User: What surface does this nanobody cover on its target, bacterial coenzyme PQQ synthesis protein D (PqqD)?

Target: MPTSNQEVLSIVFRILEGLEYEVSPEGIVTILEKQEHKVQKFFRRLRFNIPKYKRISLDEYGSYIFLQIDGMKTVKDIGEKLEAKYGDKAQPLYERLLLFLNHIEVNCHYIEKINF

Starting nanobody: QVKLQESGGGLVQPGESLTLSCAVSVRLPSNYALGWYRQAPGKQREMVASILTNGDTLYLDSVKGRFTVSRDNTKNTVKLQMNSLKPEDTAIYYCNALGFHVYSFDEYWGQGTQVTVSS

Predicted structure:
């Protein structure tokens, strides 16, 4: 399953259905992961202060990328948005973008590739 | 502390070749992307060639077919073979290494090496 030189730039992602998140007024995305383990539920019933959600906040860069993921934009399209927003600060552009997208796809399971 | 040191730049005539080399002061894990960027006077820095962590390569369209990026992990070097050089390739060329770890980027740049292709 090798990718050719430019095929990675044509990948399109979507946010997994059912993923809960909040967006602050400043544009920061916080992922809400439910803590539904039986032990956590047990302690919550005993009025221990155990949150129902684990909150994971993305930084400004990650939040911006996450909000661009709409099931229609390619990696290249997102890269063009990053370049327009950050200029030289986005460099290295696609290396950074692809490292982040791979992480939230493979390790976090927040997004998935769309096969056309 | 990781340091990147470019070498191999110089003045050449159109159509000639150069090989740029980037020495990395320590062995980087395989999960670092490695690449070459360039900046011409009055322009923004642009990607020339990159080796992604999965081994895939990316090239700027105008250099595709003329430039080849490669990595030698045993020597901790990244090379850029530049063939059929043109005046528009004149720029400072920078080596870059980028890793990602738990929502944090680990980013290194070299100081650059000048490539000048006479017109």
């Amino acid at each position: 399953m090798p990718t050719s030189n430019q095929e990675v730039l044509s990948i399109v992602f979507r946010i997994l259905e059912g993923l809960e998140y909040e967006v602050s007024p400043e544009g920061i995305v916080t992922i809400l992961e439910k803590q539904e383990h039986k032990v956590q539920k047990f302690f919550r019933r005993l009025r221990f202060n155990i949150p129902k959600y684990k909150r994971i906040s993305l930084d400004e860069y990650g939040s911006y990328i996450f909000l661009q993921i709409d099931g229609m934009k390619t990696v290249k399209d997102i890269g063009e948005k990053l370049e327009a927003k950050y200029g030289d600060k986005a460099q290295p552009l696609y290396e950074r973008l692809l490292l982040f997208l791979n992480h939230i796809e493979v390790n976090c399971h927040y997004i998935e590739k769309i096969n056309f | 502390q990781v340091k990147l040191q470019e070498s191999g730049g110089g003045l050449v005539q159109p159509g000639e070749s150069l090989t740029l080399s980037c020495a990395v002061s320590v062995r980087l894990p395989s999960n670092y992307a490695l690449g070459w960027y360039r900046q011409a006077p009055g322009k923004q820095r642009e990607m020339v060639a990159s080796i992604l962590t999965n081994g895939d390569t990316l090239y700027l369209d105008s250099v595709k077919g003329r430039f080849t990026v490669s990595r030698d992990n045993t020597k901790n070097t990244v090379k850029l073979q530049m063939n059929s050089l043109k005046p528009e390739d004149t720029a400072i060329y920078y080596c870059n290494a980028l890793g990602f770890h738990v929502y944090s980027f680990d980013e290194y740049w070299g100081q650059g090496t000048q490539v000048t292709v006479s017109s």

Advisor: It lies mainly along the target helix bearing E95, R96, L99 and H103, and reaches the preceding loop and the N-terminal region. Numbering is sequential along each chain, with no antibody scheme. All structures and outcomes here are computed, and none has been measured in a lab.

User: What happens with F to L at position 100 and S to I at position 104?

Advisor: This variant comes out ahead in the prediction and becomes the baseline. In CDR3, leucine rests against target L99 and H103 as phenylalanine did, while position 104 has no lasting contact either way. Binder Y103 gains packing on target F100, perhaps because leucine leaves more room, but neither edit is isolated.

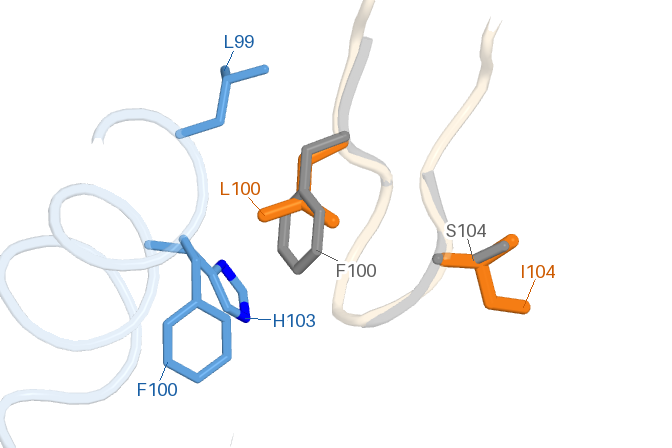
F to L at position 100 and S to I at position 104, with old side chains gray, new ones orange, and target L99, F100 and H103 blue. The close-ups each come from a single predicted structure, whose polar contacts are dashed; the discussion ignores those that don't recur across predictions.

User: And S to N at position 50?

Advisor: It falls far behind in the prediction. Binder S50, in CDR2, hydrogen-bonds to target E95 and packs against it. With asparagine, no reliable binding arrangement emerges, so crowding by the larger side chain is only a guess.

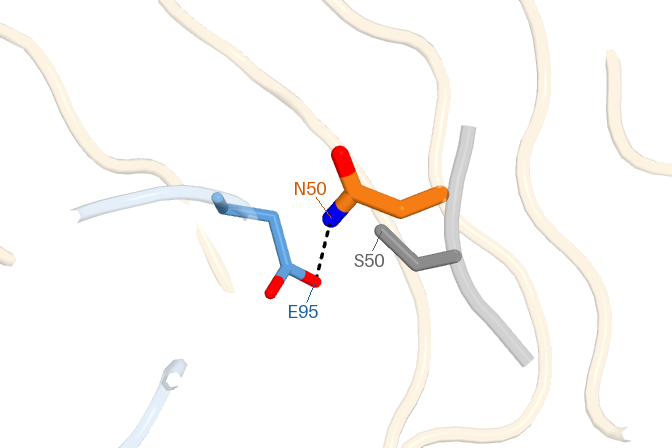
S to N at position 50, beside target E95.

User: What about Y to H at position 32 with D to N at position 56?

Advisor: The pair comes out behind. Position 32 makes no stable contact before or after, and binder N56 packs against target V8, which aspartate only grazed. These contacts do not explain the setback.

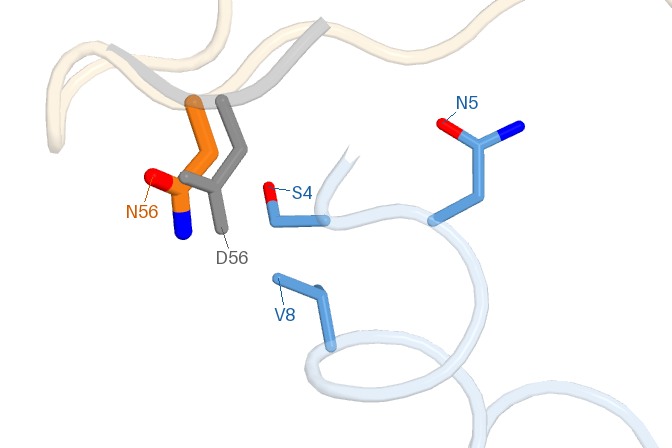
D to N at position 56, with target S4, N5 and V8.

User: How about S to G at position 50 and L to F at position 98?

Advisor: The prediction puts this far behind, with no trustworthy pose. Glycine removes the hydroxyl that bonds to target E95, and phenylalanine may be too bulky for leucine's place among target P92, E95, R96 and L99. Either could be responsible.

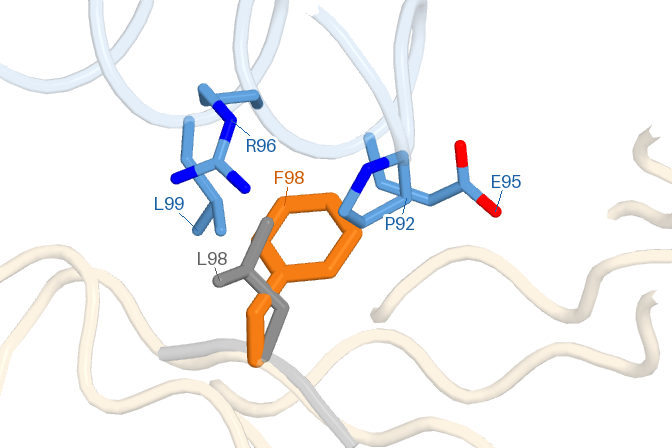
L to F at position 98, laid onto the baseline's pose, with target P92, E95, R96 and L99.

User: What do L to F at position 52 and Y to N at position 103 do?

Advisor: They come out about level, so the baseline stays. Binder F52 keeps target E95 and L98 and trades V8 for L99. Binder N103 gives up tyrosine's packing on target I56, L58, F100 and H103, and merely brushes D59. Elsewhere, binder N31 gains a hydrogen bond to the backbone of target L99, while binder R45 loses its bond to target Q91. Gains and losses may cancel.

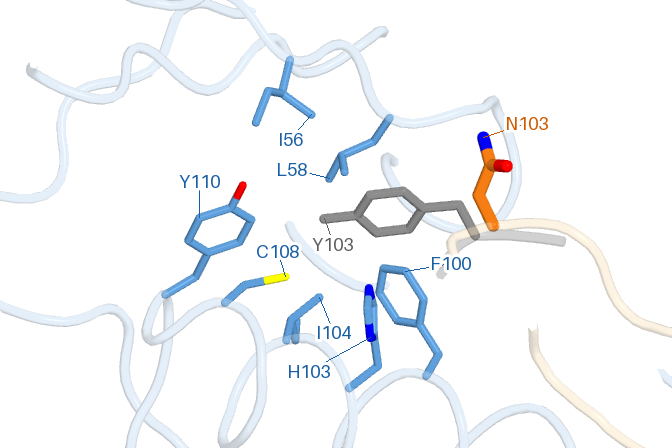
Y to N at position 103, with target I56, L58, F100 and H103.

User: And D to G at position 56 with L to N at position 98?

Advisor: That lands far behind, and the nanobody cannot be placed with confidence. Binder D56 hardly touched target V8, so the likelier cause is putting a polar amide where L98 packed against the helix, though the edits are not separated.

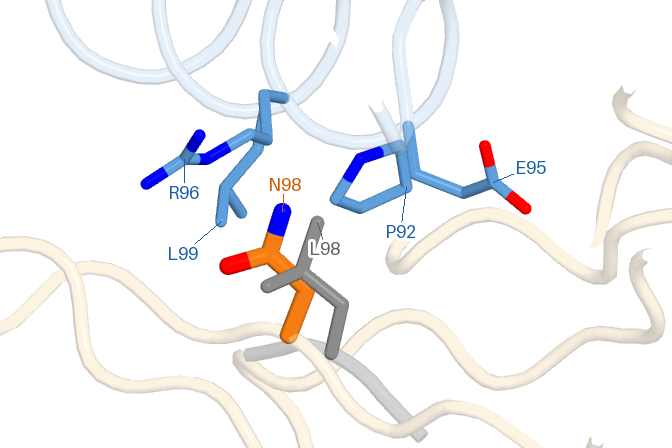
L to N at position 98, with target P92, E95, R96 and L99.

User: What about V to G at position 102?

Advisor: It comes out ahead and is carried forward. Valine's backbone hydrogen bond to target H103 gives way to a faint contact, while binder L58 gains packing on target L9. Glycine may let CDR3 settle more easily, but the local contacts do not explain the gain.

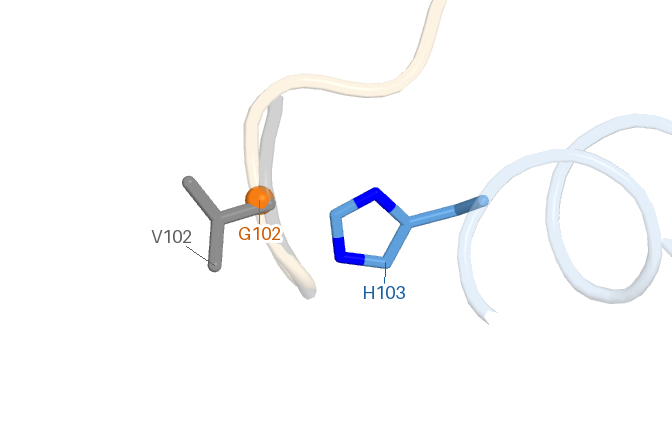
V to G at position 102, beside target H103.

User: How do L to F at position 98 and L to M at position 100 fare?

Advisor: They finish far behind, without a dependable pose. The two leucines covered the target from P92 to H103. Both variants carrying F98 drop sharply, which suggests the ring fits poorly, although each has a second edit.

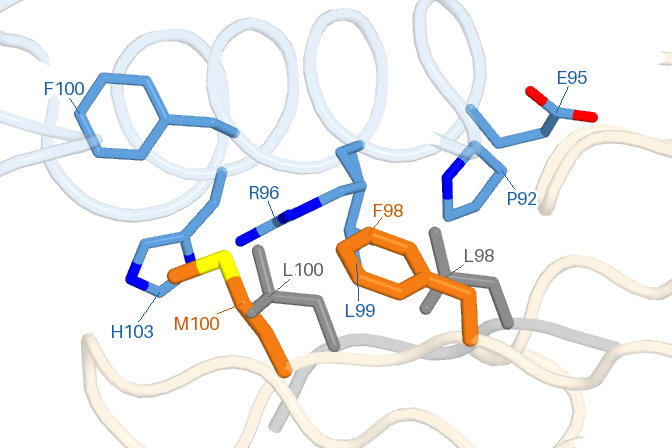
L to F at position 98 and L to M at position 100, with target P92, E95, R96, L99 and H103.

User: And T to S at position 53 with D to E at position 56?

Advisor: This variant moves ahead in the prediction and is the new baseline. Binder S53 packs against target L99, which threonine only skimmed. Where aspartate grazed target N5 and V8, binder E56 packs on V8 and hydrogen-bonds to its backbone. The extra reach may outweigh the like charge of nearby target E7, but the credit cannot be divided between the edits.

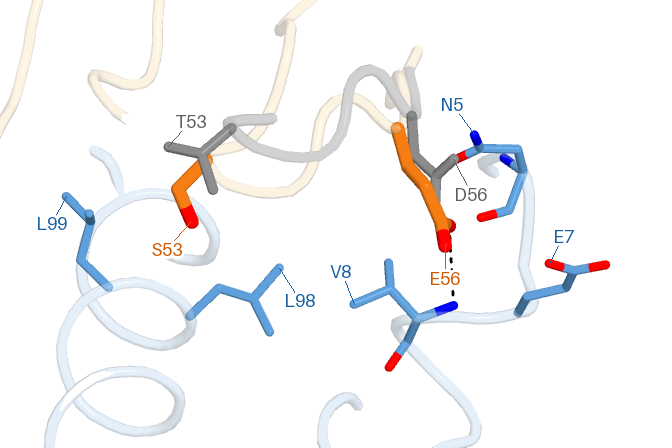
D to E at position 56 and T to S at position 53, with target E7, V8 and L99.

User: What about S to E at position 50 and G to V at position 102?

Advisor: They come out far behind, leaving the pose unresolved. In this baseline, binder S50 bonds to target E95, and the backbone of binder G102 to target H103. Earlier designs docked with V102, so suspicion falls on placing a negative charge beside target E95.

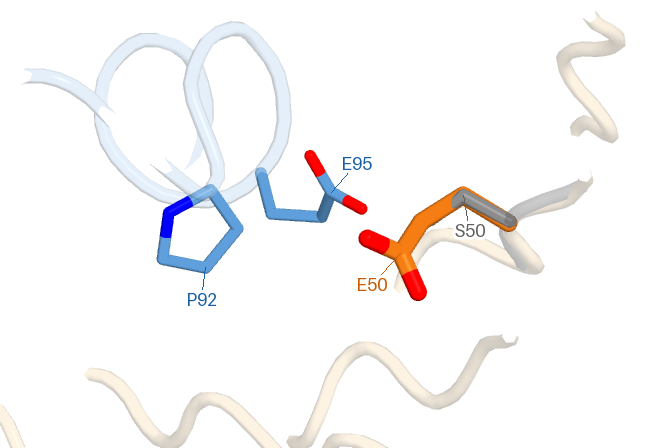
S to E at position 50, laid onto the baseline's pose, with target P92 and E95.

User: What follows from L to R at position 98 and F to D at position 105?

Advisor: The variant trails far behind, with no credible placement. Binder L98 and F105 both packed on target R96 and L99, and F105 also on Y61. Burying charges there is probably costly, even with opposite charges nearby.

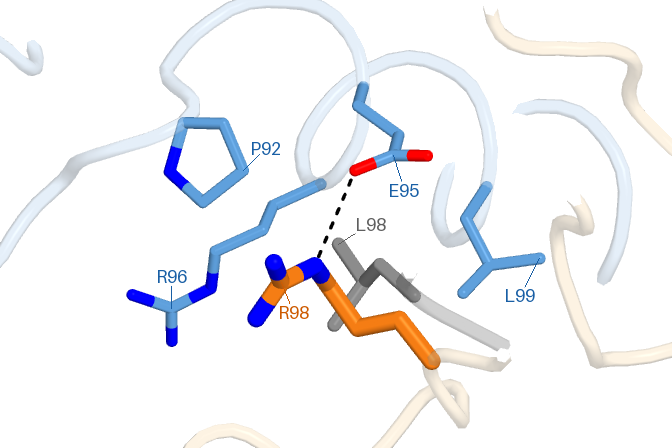
L to R at position 98, with target P92, E95, R96 and L99.

User: And L to F at position 52 alone?

Advisor: It comes out behind. The ring trades target Y94 for L99, and binder N31 gains hydrogen bonds to target L99 and N102. However, binder Y37 and R45 lose target Q91, and binder S53 loses target L99. The bulkier residue seems to disturb contacts elsewhere.

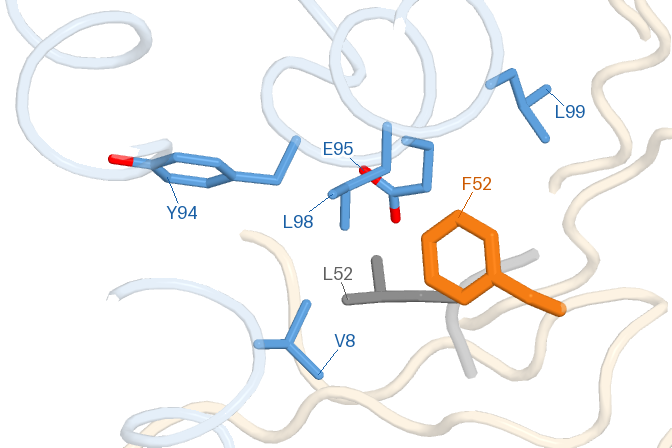
L to F at position 52, with target Y94, E95, L98 and L99.

User: How about E to D at position 56 with G to V at position 102?

Advisor: The prediction places this behind the baseline. Binder D56 bonds to target N5 instead of the V8 backbone, while position 102 keeps its backbone bond to target H103. Shorter reach, a stiffer loop or both may matter.

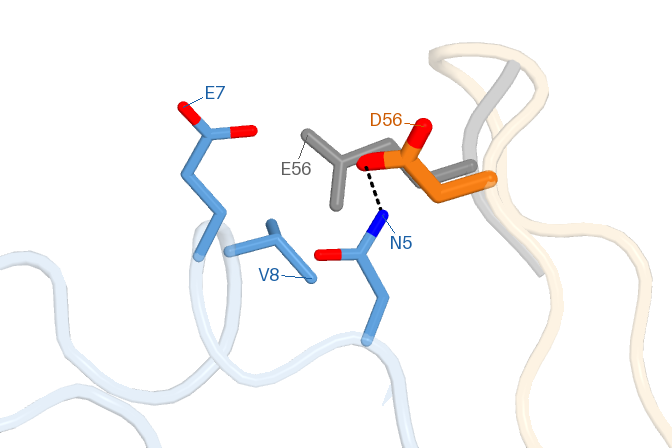
E to D at position 56, with target N5, E7 and V8.

User: And P to F at position 29 with E to D at position 56?

Advisor: Together they fall far behind. Binder D56 only brushes target T3 and V8. Binder Y37 and R45 lose target Q91 and binder S53 loses target L99, although binder L100 gains target F100. Position 29 has no persistent contact either way, so any effect of removing proline is presumably through the shape of CDR1.

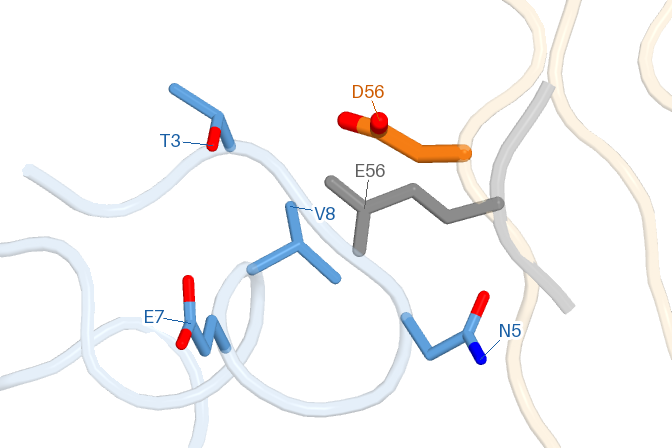
E to D at position 56, with target T3, N5, E7 and V8.

User: What about N to E at position 31 and L to K at position 100?

Advisor: This variant ends up far behind, and its pose shifts. Lysine loses leucine's packing on target L99 and H103, while position 31 moves its light touch from target L99 to E95. Framework contacts with target Q91 and P92 also go. A charge at 100 probably suits this patch poorly, though binder E31 may contribute.

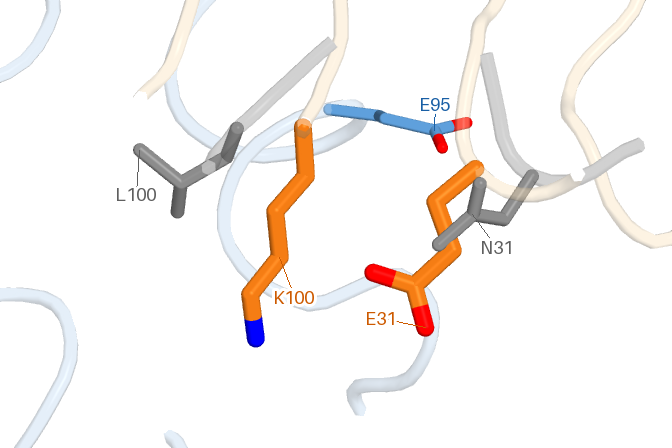
L to K at position 100 and N to E at position 31, with target E95 and the old binder laid onto the new pose.

User: What does F to I at position 105 do?

Advisor: It comes out far behind in the prediction. Isoleucine keeps target R96 and L99 but misses Y61. Binder G102 also loses its bond to target H103, and binder Y103 its packing on target F100. The ring appears both to reach further and to brace CDR3.

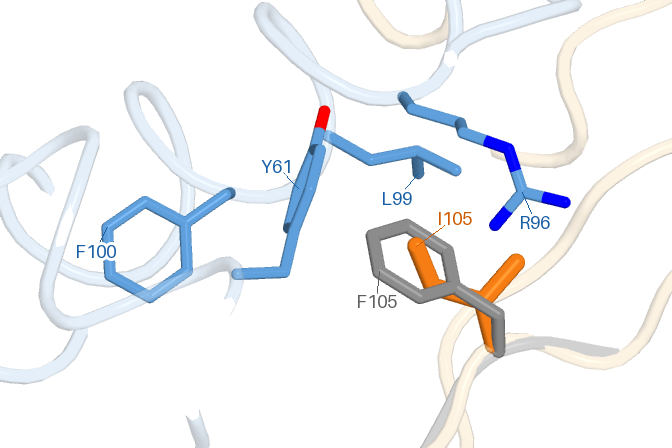
F to I at position 105, with target Y61, R96, L99 and F100.

User: Which design is best overall?

Advisor: The best combines T to S at position 53, D to E at position 56, F to L at position 100, V to G at position 102 and S to I at position 104. It comes out far ahead of the start, with a confidently predicted interface.

Final sequence: QVKLQESGGGLVQPGESLTLSCAVSVRLPSNYALGWYRQAPGKQREMVASILSNGETLYLDSVKGRFTVSRDNTKNTVKLQMNSLKPEDTAIYYCNALGLHGYIFDEYWGQGTQVTVSS

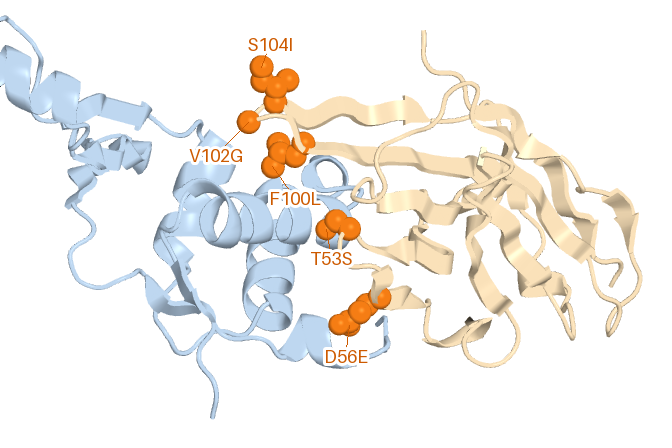
The final complex, with the target pale blue, the binder pale orange and side chains that differ from the start as orange spheres.

User: So what does this target want from a binder?

Advisor: The predictions favor hydrophobic cover along the target helix, from binder leucines at 52, 98 and 100 and an aromatic ring at 105. The helix's charges get polar partners: binder S50 and Y37 hydrogen-bond to target E95, and binder E107 forms a salt bridge with target R96, though Y37 and E107 are never varied. Around this core, the predictions favor glycine at 102 and the pairing of S53 with an E56 long enough to reach the backbone of target V8.

They disfavor replacing the small serine at 50, enlarging 52 on its own and losing the ring at 105. On the evidence of paired edits, they also disfavor aromatic, polar or charged residues at 98 and lysine at 100.